A tryptophan on a strand, with a phenylalanine and an arginine nearby, marks the binding site on this target, a DUF3127 domain-containing protein from an uncultured Caudovirales phage. The binder is a 65-residue minibinder with four helices.

Target sequence: MNIEIKGQIVGINETEVKSEKFSKREFKVTTLDQYPNTYKIQVTNEKCPLLDKFKVGDEVNVHCNLNGRDWTNPTTQIVSNFISLDCWRIEQVTNEVKVENTILEDSKDLPF

Starting binder: SMKLDKVVKRLIKKYGFTENQAYEIIFEFYYDEDDFDKFIKKNDLSAEEAADLIFERFLEKIENQ

Predicted structure:
Amino acid sequence: MNIEIKGQIVGINETEVKSEKFSKREFKVTTLDQYPNTYKIQVTNEKCPLLDKFKVGDEVNVHCNLNGRDWTNPTTQIVSNFISLDCWRIEQVTNEVKVENTILEDSKDLPF
Amino acid sequence: SMKLDKVVKRLIKKYGFTENQAYEIIFEFYYDEDDFDKFIKKNDLSAEEAADLIFERFLEKIENQ
Repeated sequence: MNIEIKGQIVGINETEVKSEKFSKREFKVTTLDQYPNTYKIQVTNEKCPLLDKFKVGDEVNVHCNLNGRDWTNPTTQIVSNFISLDCWRIEQVTNEVKVENTILEDSKDLPF
Repeated sequence: SMKLDKVVKRLIKKYGFTENQAYEIIFEFYYDEDDFDKFIKKNDLSAEEAADLIFERFLEKIENQ
């Protein structure tokens, strides 16, 4: 299931190289609504560099896959649920960039 | 490593993880591949034994969430 988390970046960790085939990088986003939540979000592998162009304070829209599955312990027959949140795209939601792209302030040679 | 690759494949095939999930779950319990390889060697584990142990630890973790 695809979801979007919109908010402000409040932390970006360095890339952790775990093996030749697996790297991960964590970051945190706090929502800007009346009751803010802070989400710890992860990118993996070739997506780790996606965060290179972002910084703490940036307003972003984070695209994630939300997955959920039941797992049965074969010994005890206990059923447990596991939810995962896999980030695959990060977009800047910036009034400064949007204003420059759509409003004509200080842009040289834009068609408007 | 060859052992890491075999454990990942077993987690996918037997337990139905995605490849990315298999790596994430392994590295929840081991700092990196060197740490993983040391643990496997110290305990003389086959890839099958290591995958089954990691799956059991994963279940314990989510049961206690």

Every structure and outcome here is a computed prediction, not a laboratory measurement.

The first mutant carries Leu59Ile in helix 4, where the leucine rests against target Asn73. When it is introduced into the starting design, predicted binding declines. Ile59 reaches target Trp71 and Phe82, but binder Phe17, Phe58 and Ile62 lose Trp71, which may outweigh the gains.

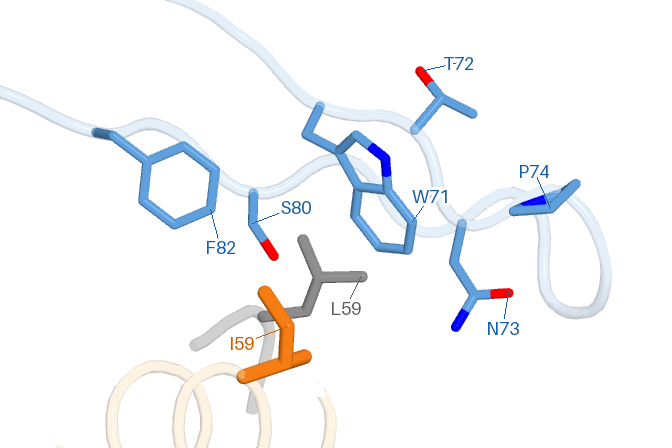
Leu59Ile, with the old side chain gray, the new one orange, and target residues including Trp71, Asn73 and Phe82 blue. Here and below, any dashes link polar atoms that lie close in one sampled model; the discussion ignores those that don't recur across predictions.

Phe55Met replaces a helix 4 ring that lies against target Trp71. The edit renders the modelled binder far less sticky. No reliable pose emerges, suggesting that the ring helps seat the binder.

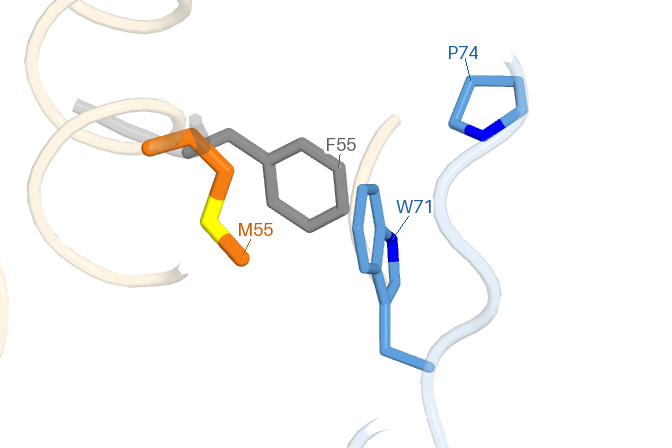
Phe55Met beside target Trp71 and Pro74.

Ile54Val trims a helix 4 residue with no lasting hold on the target. Under this edit, predicted affinity moves upward, and Val54 is carried forward. The valine has no regular partner either, so contacts do not explain the gain.

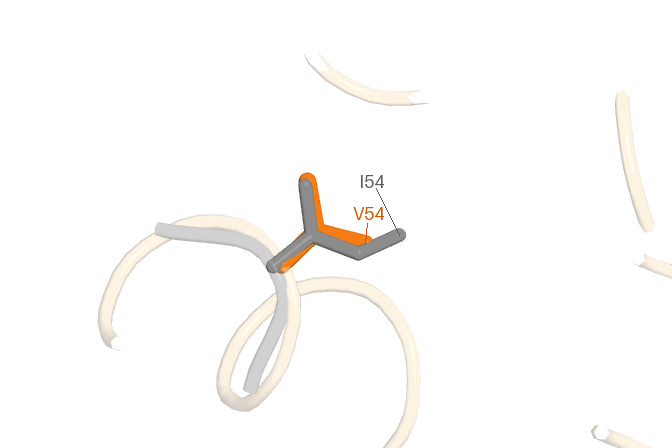
Ile54Val, with no target residue close enough to draw.

Gln21Glu, at a helix 2 position without a regular target partner, comes with Leu59Ile, whose leucine touches target Asn73. In the model, the pair leaves the binder better at binding, and both edits are kept. Glu21 forms a salt bridge with target Arg69 and meets Phe82, while Ile59 lies against target Trp71. Binder Tyr15 moves its backbone hydrogen bond from target Arg69 to Trp71, binder Glu24 pairs with target Lys24, and binder Asn20 loses its hydrogen bonds. Since Leu59Ile hurt alone, the new charge pairing plausibly helps, though Glu21 is never tested separately.

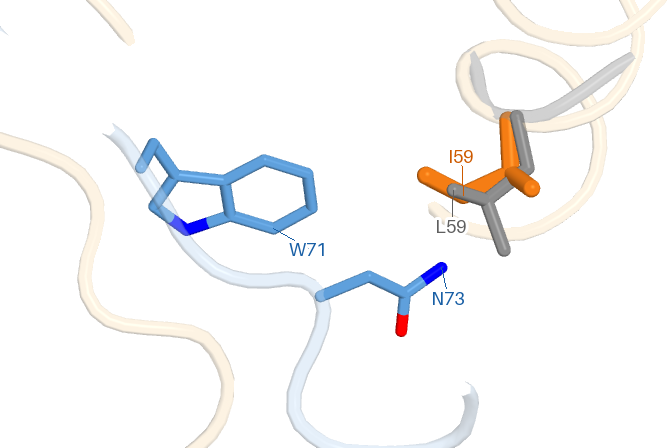
Leu59Ile near target Trp71 and Asn73, with the old binder laid onto the new pose.

Asp32Tyr changes a loop residue touching target Lys18, and Glu33Lys changes a helix 3 residue that bonds to that lysine backbone to backbone and touches target Ser19. When both enter the running best, predicted binding declines sharply. Those contacts persist, and Tyr32 adds target Val17. Removing two acids and adding a positive charge near a lysine may be the cost.

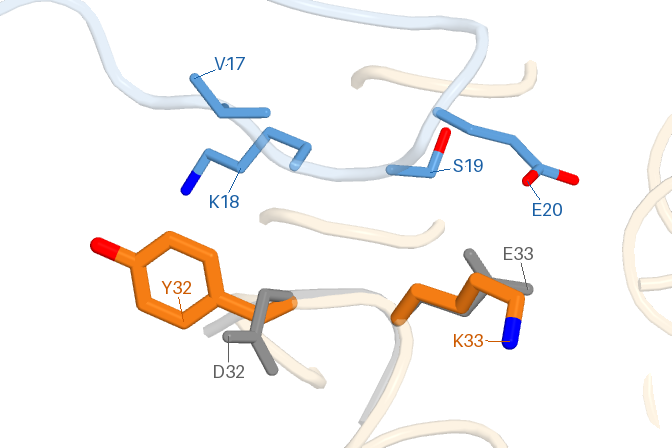
Asp32Tyr and Glu33Lys beside target Val17, Lys18 and Ser19.

Glu33Asn and Phe55Met alter the residue beside target Lys18 and Ser19 and the ring against target Trp71, respectively. Together they render the modelled binder less sticky. Both new residues keep those partners, while binder Glu21 loses target Phe82 and binder Ile62 gains Trp71. Methionine may again be a poor substitute for a flat ring, but either edit could contribute.

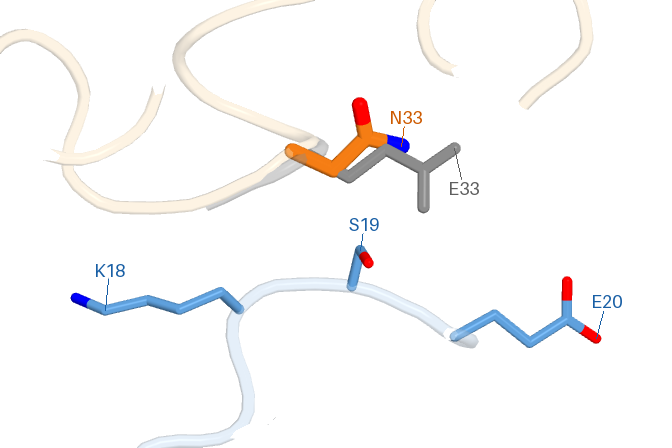
Glu33Asn beside target Lys18, Ser19 and Glu20.

Phe17Met replaces a loop ring touching target Trp71 and Phe82, and Glu63Leu replaces a helix 4 acid that hydrogen bonds to target Asn73 and touches Ile78. Under these edits, computed affinity moves far downward. Met17 keeps only Trp71 and Leu63 only Ile78, and binder Asp5 and Tyr15 lose polar links. The damage may reflect both thinner packing and lost bonds.

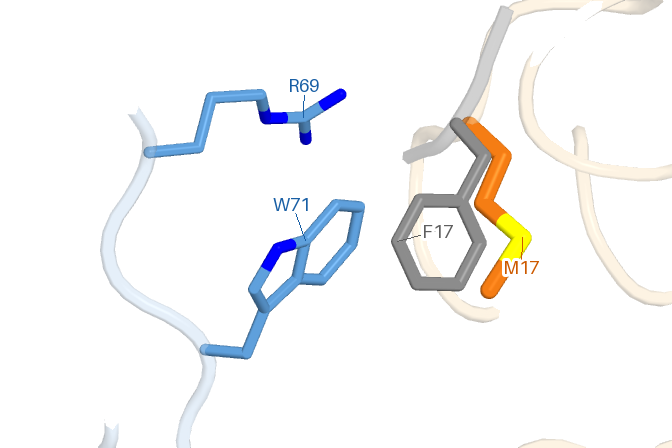
Phe17Met near target Arg69 and Trp71, with the old binder laid onto the new pose.

Asp5Asn neutralizes a helix 1 residue salt-bridged to target Lys21. In the model, it leaves binding about the same, and Asp5 stays. The asparagine only grazes the lysine, so the bridge seems to contribute little.

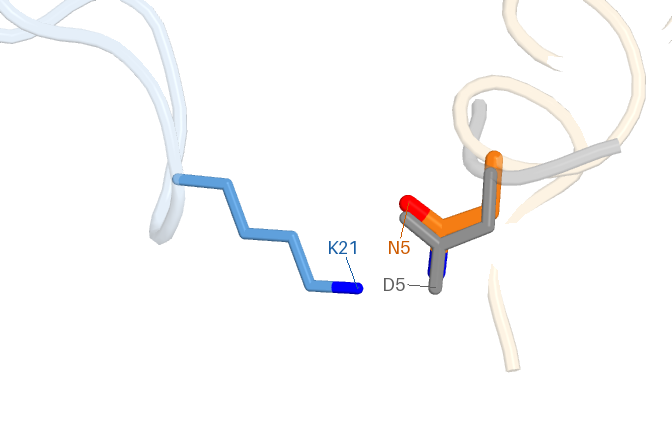
Asp5Asn beside target Lys21.

Phe58Tyr adds a hydroxyl to a helix 4 ring resting on target Phe82. When it enters the running best, predicted binding declines. Tyr58 hardly reaches Phe82, perhaps because the polar group fits poorly on this nonpolar patch.

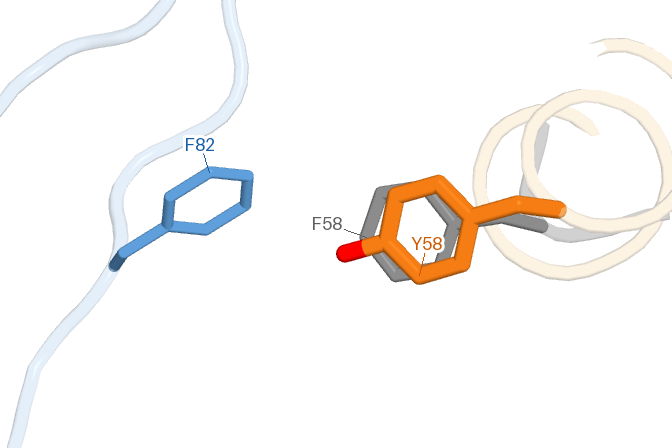
Phe58Tyr beside target Phe82.

Tyr31Asn changes a loop residue with a backbone hydrogen bond to target Lys18. The modelled binder is about as sticky as before, and the edit is not kept. The bond survives, as expected if it needs no particular side chain.

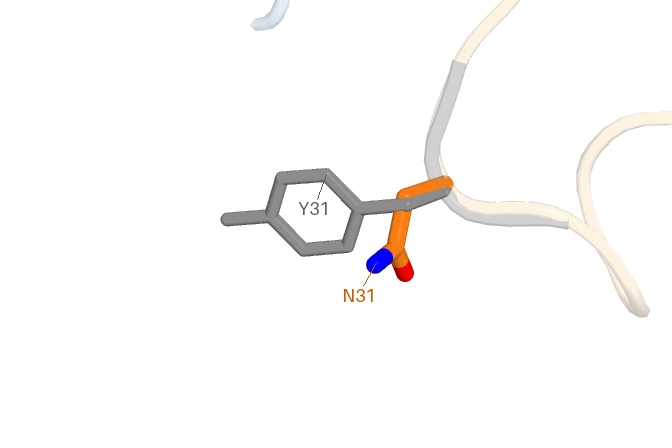
Tyr31Asn, with no target residue near enough to show.

Asn20Gln lengthens a helix 2 residue that now only brushes target Phe22 and Thr44. Under this edit, predicted affinity moves upward, and Gln20 joins the running best. It hydrogen bonds to target Asp86, although binder Phe27 loses target Phe22. The extra methylene probably brings the amide within reach of the acid.

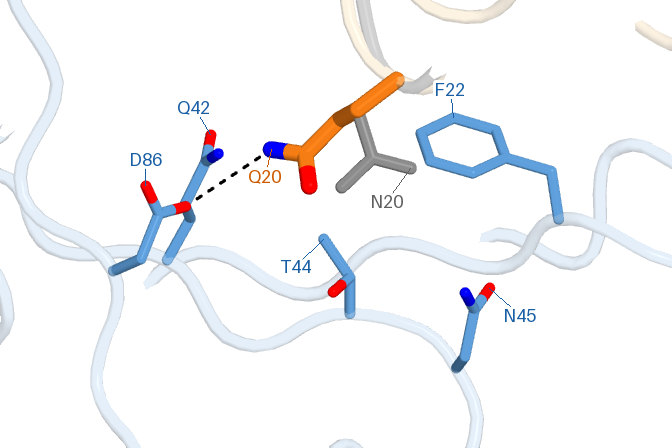
Asn20Gln among target Phe22, Gln42, Thr44, Asn45 and Asp86.

Phe17Glu puts an acid in place of the loop ring against target Trp71 and Phe82. In the model, it leaves the binder far worse at binding. Glu17 gains a salt bridge to target Arg69 but gives up both aromatic partners, and binder Tyr15 and Gly16 lose their backbone hydrogen bonds. A charge pair apparently cannot replace the ring that positions this loop.

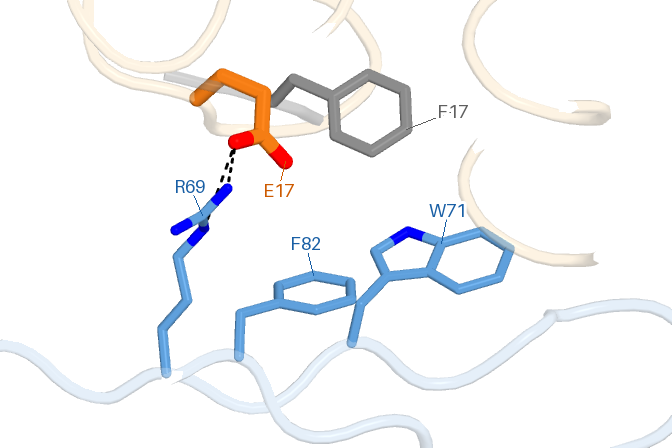
Phe17Glu beside target Arg69, Trp71 and Phe82.

Phe55Tyr adds a hydroxyl to the helix 4 ring on target Trp71. When it is introduced, predicted binding declines. Tyr55 keeps that contact and even hydrogen bonds to target Asn73 and Thr75. The contacts do not explain the drop, though the new bonds may not repay the cost of stripping water from the hydroxyl.

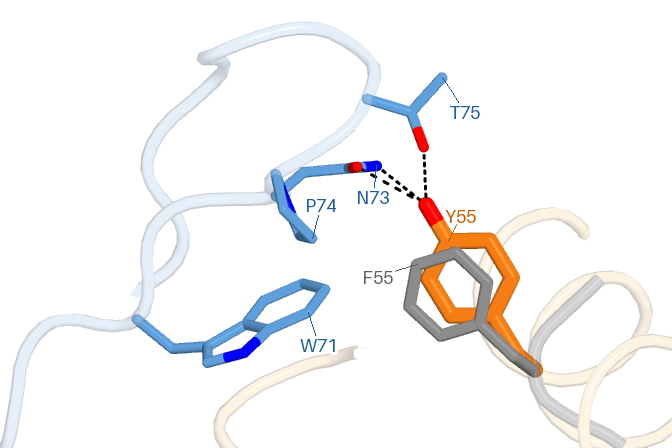
Phe55Tyr beside target Trp71, Asn73, Pro74 and Thr75.

Tyr31Glu, at the loop's backbone link to target Lys18, comes with Lys61Tyr, at a helix 4 position lacking a regular target partner. The pair renders the modelled binder less sticky. Glu31 keeps the link and Tyr61 finds no partner. Binder Glu63 loses its bond to target Asn73, and binder Glu24 sits near target Asp86, where repulsion may contribute.

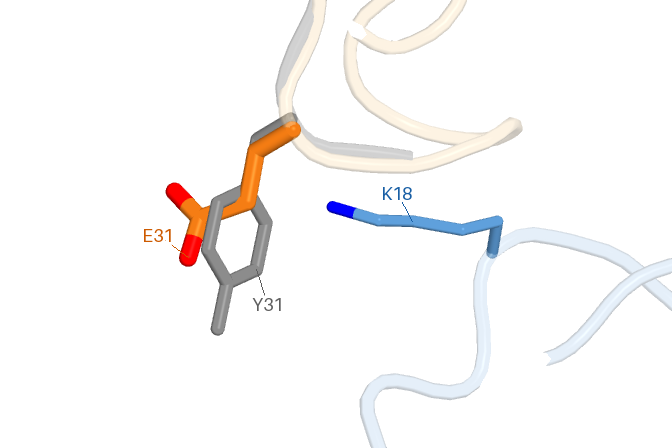
Tyr31Glu beside target Lys18.

Lys61Tyr alone replaces the same unengaged lysine. Under this edit, computed affinity moves steeply downward. Tyr61 skims target Phe82, binder Phe17 and Glu21 lose that ring, and binder Tyr15 loses its bond to target Trp71. Binder Glu24 again approaches target Asp86, so the tyrosine may shift the pose unfavorably in both mutants.

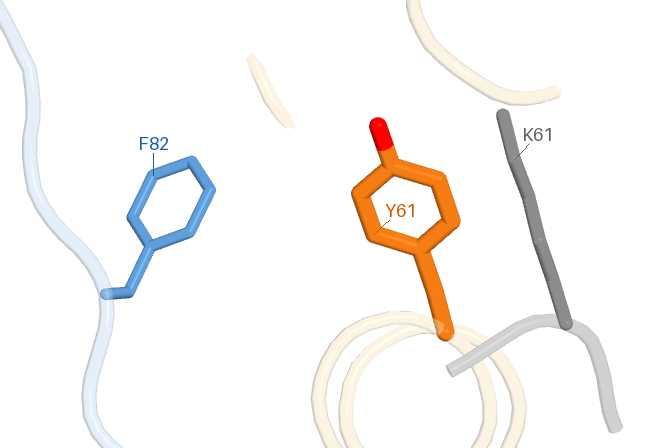
Lys61Tyr beside target Phe82.

Asp37Leu changes a helix 3 residue without a lasting target contact, and Ile62Leu changes a helix 4 residue that grazes target Trp71, Ser80 and Phe82. In the model, binding appears no better or worse, and neither edit is kept. Leu37 stays unengaged, Leu62 brushes Trp71 and Ser80, and binder Glu63 loses its bond to target Asn73. Both edited positions seem peripheral.

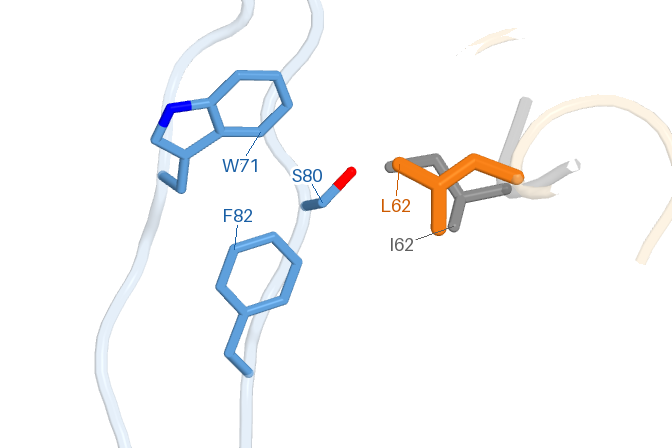
Ile62Leu near target Trp71, Ser80 and Phe82.

Tyr23Phe removes the hydroxyl from a helix 2 ring against target Phe22, alongside Ile62Leu at the same lightly touching position. When they are introduced, predicted binding holds steady, and the running best stands. Phe23 keeps Phe22 and adds target Lys21, while Leu62 behaves as before and binder Glu63 again loses its bond. Neither the hydroxyl nor that bond looks essential.

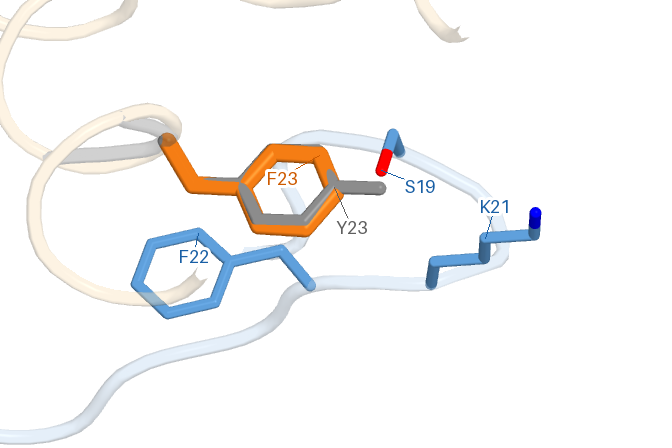
Tyr23Phe beside target Ser19, Lys21 and Phe22.

Lys6Ser shortens a helix 1 residue with no consistent target partner. The modelled binder is about as sticky as before, and Lys6 stays. Serine finds no partner either, which probably explains the indifference.

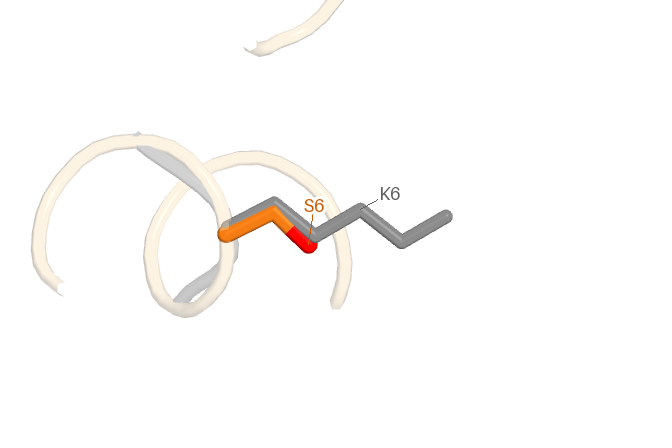
Lys6Ser, with no target residue within drawing range.

The best design overall carries Asn20Gln, Gln21Glu, Ile54Val and Leu59Ile. It is predicted to bind far better than the start, with a confidently modelled interface.

Final binder: SMKLDKVVKRLIKKYGFTEQEAYEIIFEFYYDEDDFDKFIKKNDLSAEEAADLVFERFIEKIENQ

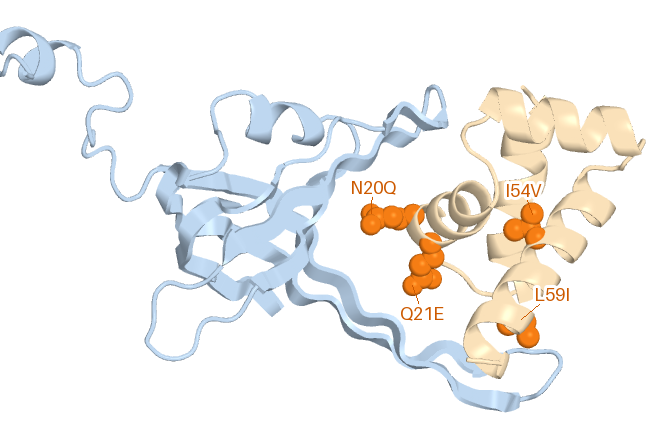
The final complex, with the target pale blue, the binder pale orange, and side chains that differ from the start as orange spheres.

The predictions favor a binder that covers target Trp71 and Phe82 with phenylalanines at positions 17, 55 and 58, flanked by backbone hydrogen bonds from binder Tyr15 and Gly16. On helix 2 they favor a glutamine at 20, long enough to reach target Asp86, and acids at 21 and 24 facing target Arg69 and Lys24. Binder Ile59 is favored only in the company of Glu21 and Val54, and Val54 helps for no visible reason. Positions 5, 6, 23, 31, 37 and 62 tolerate at least one substitution.

The predictions disfavor mutants that exchange those three phenylalanines for flexible, charged or hydroxyl-bearing residues, even when new polar bonds appear. They also argue against tyrosine at binder position 61, and against trading the acids at 32 and 33 for tyrosine and lysine next to target Lys18.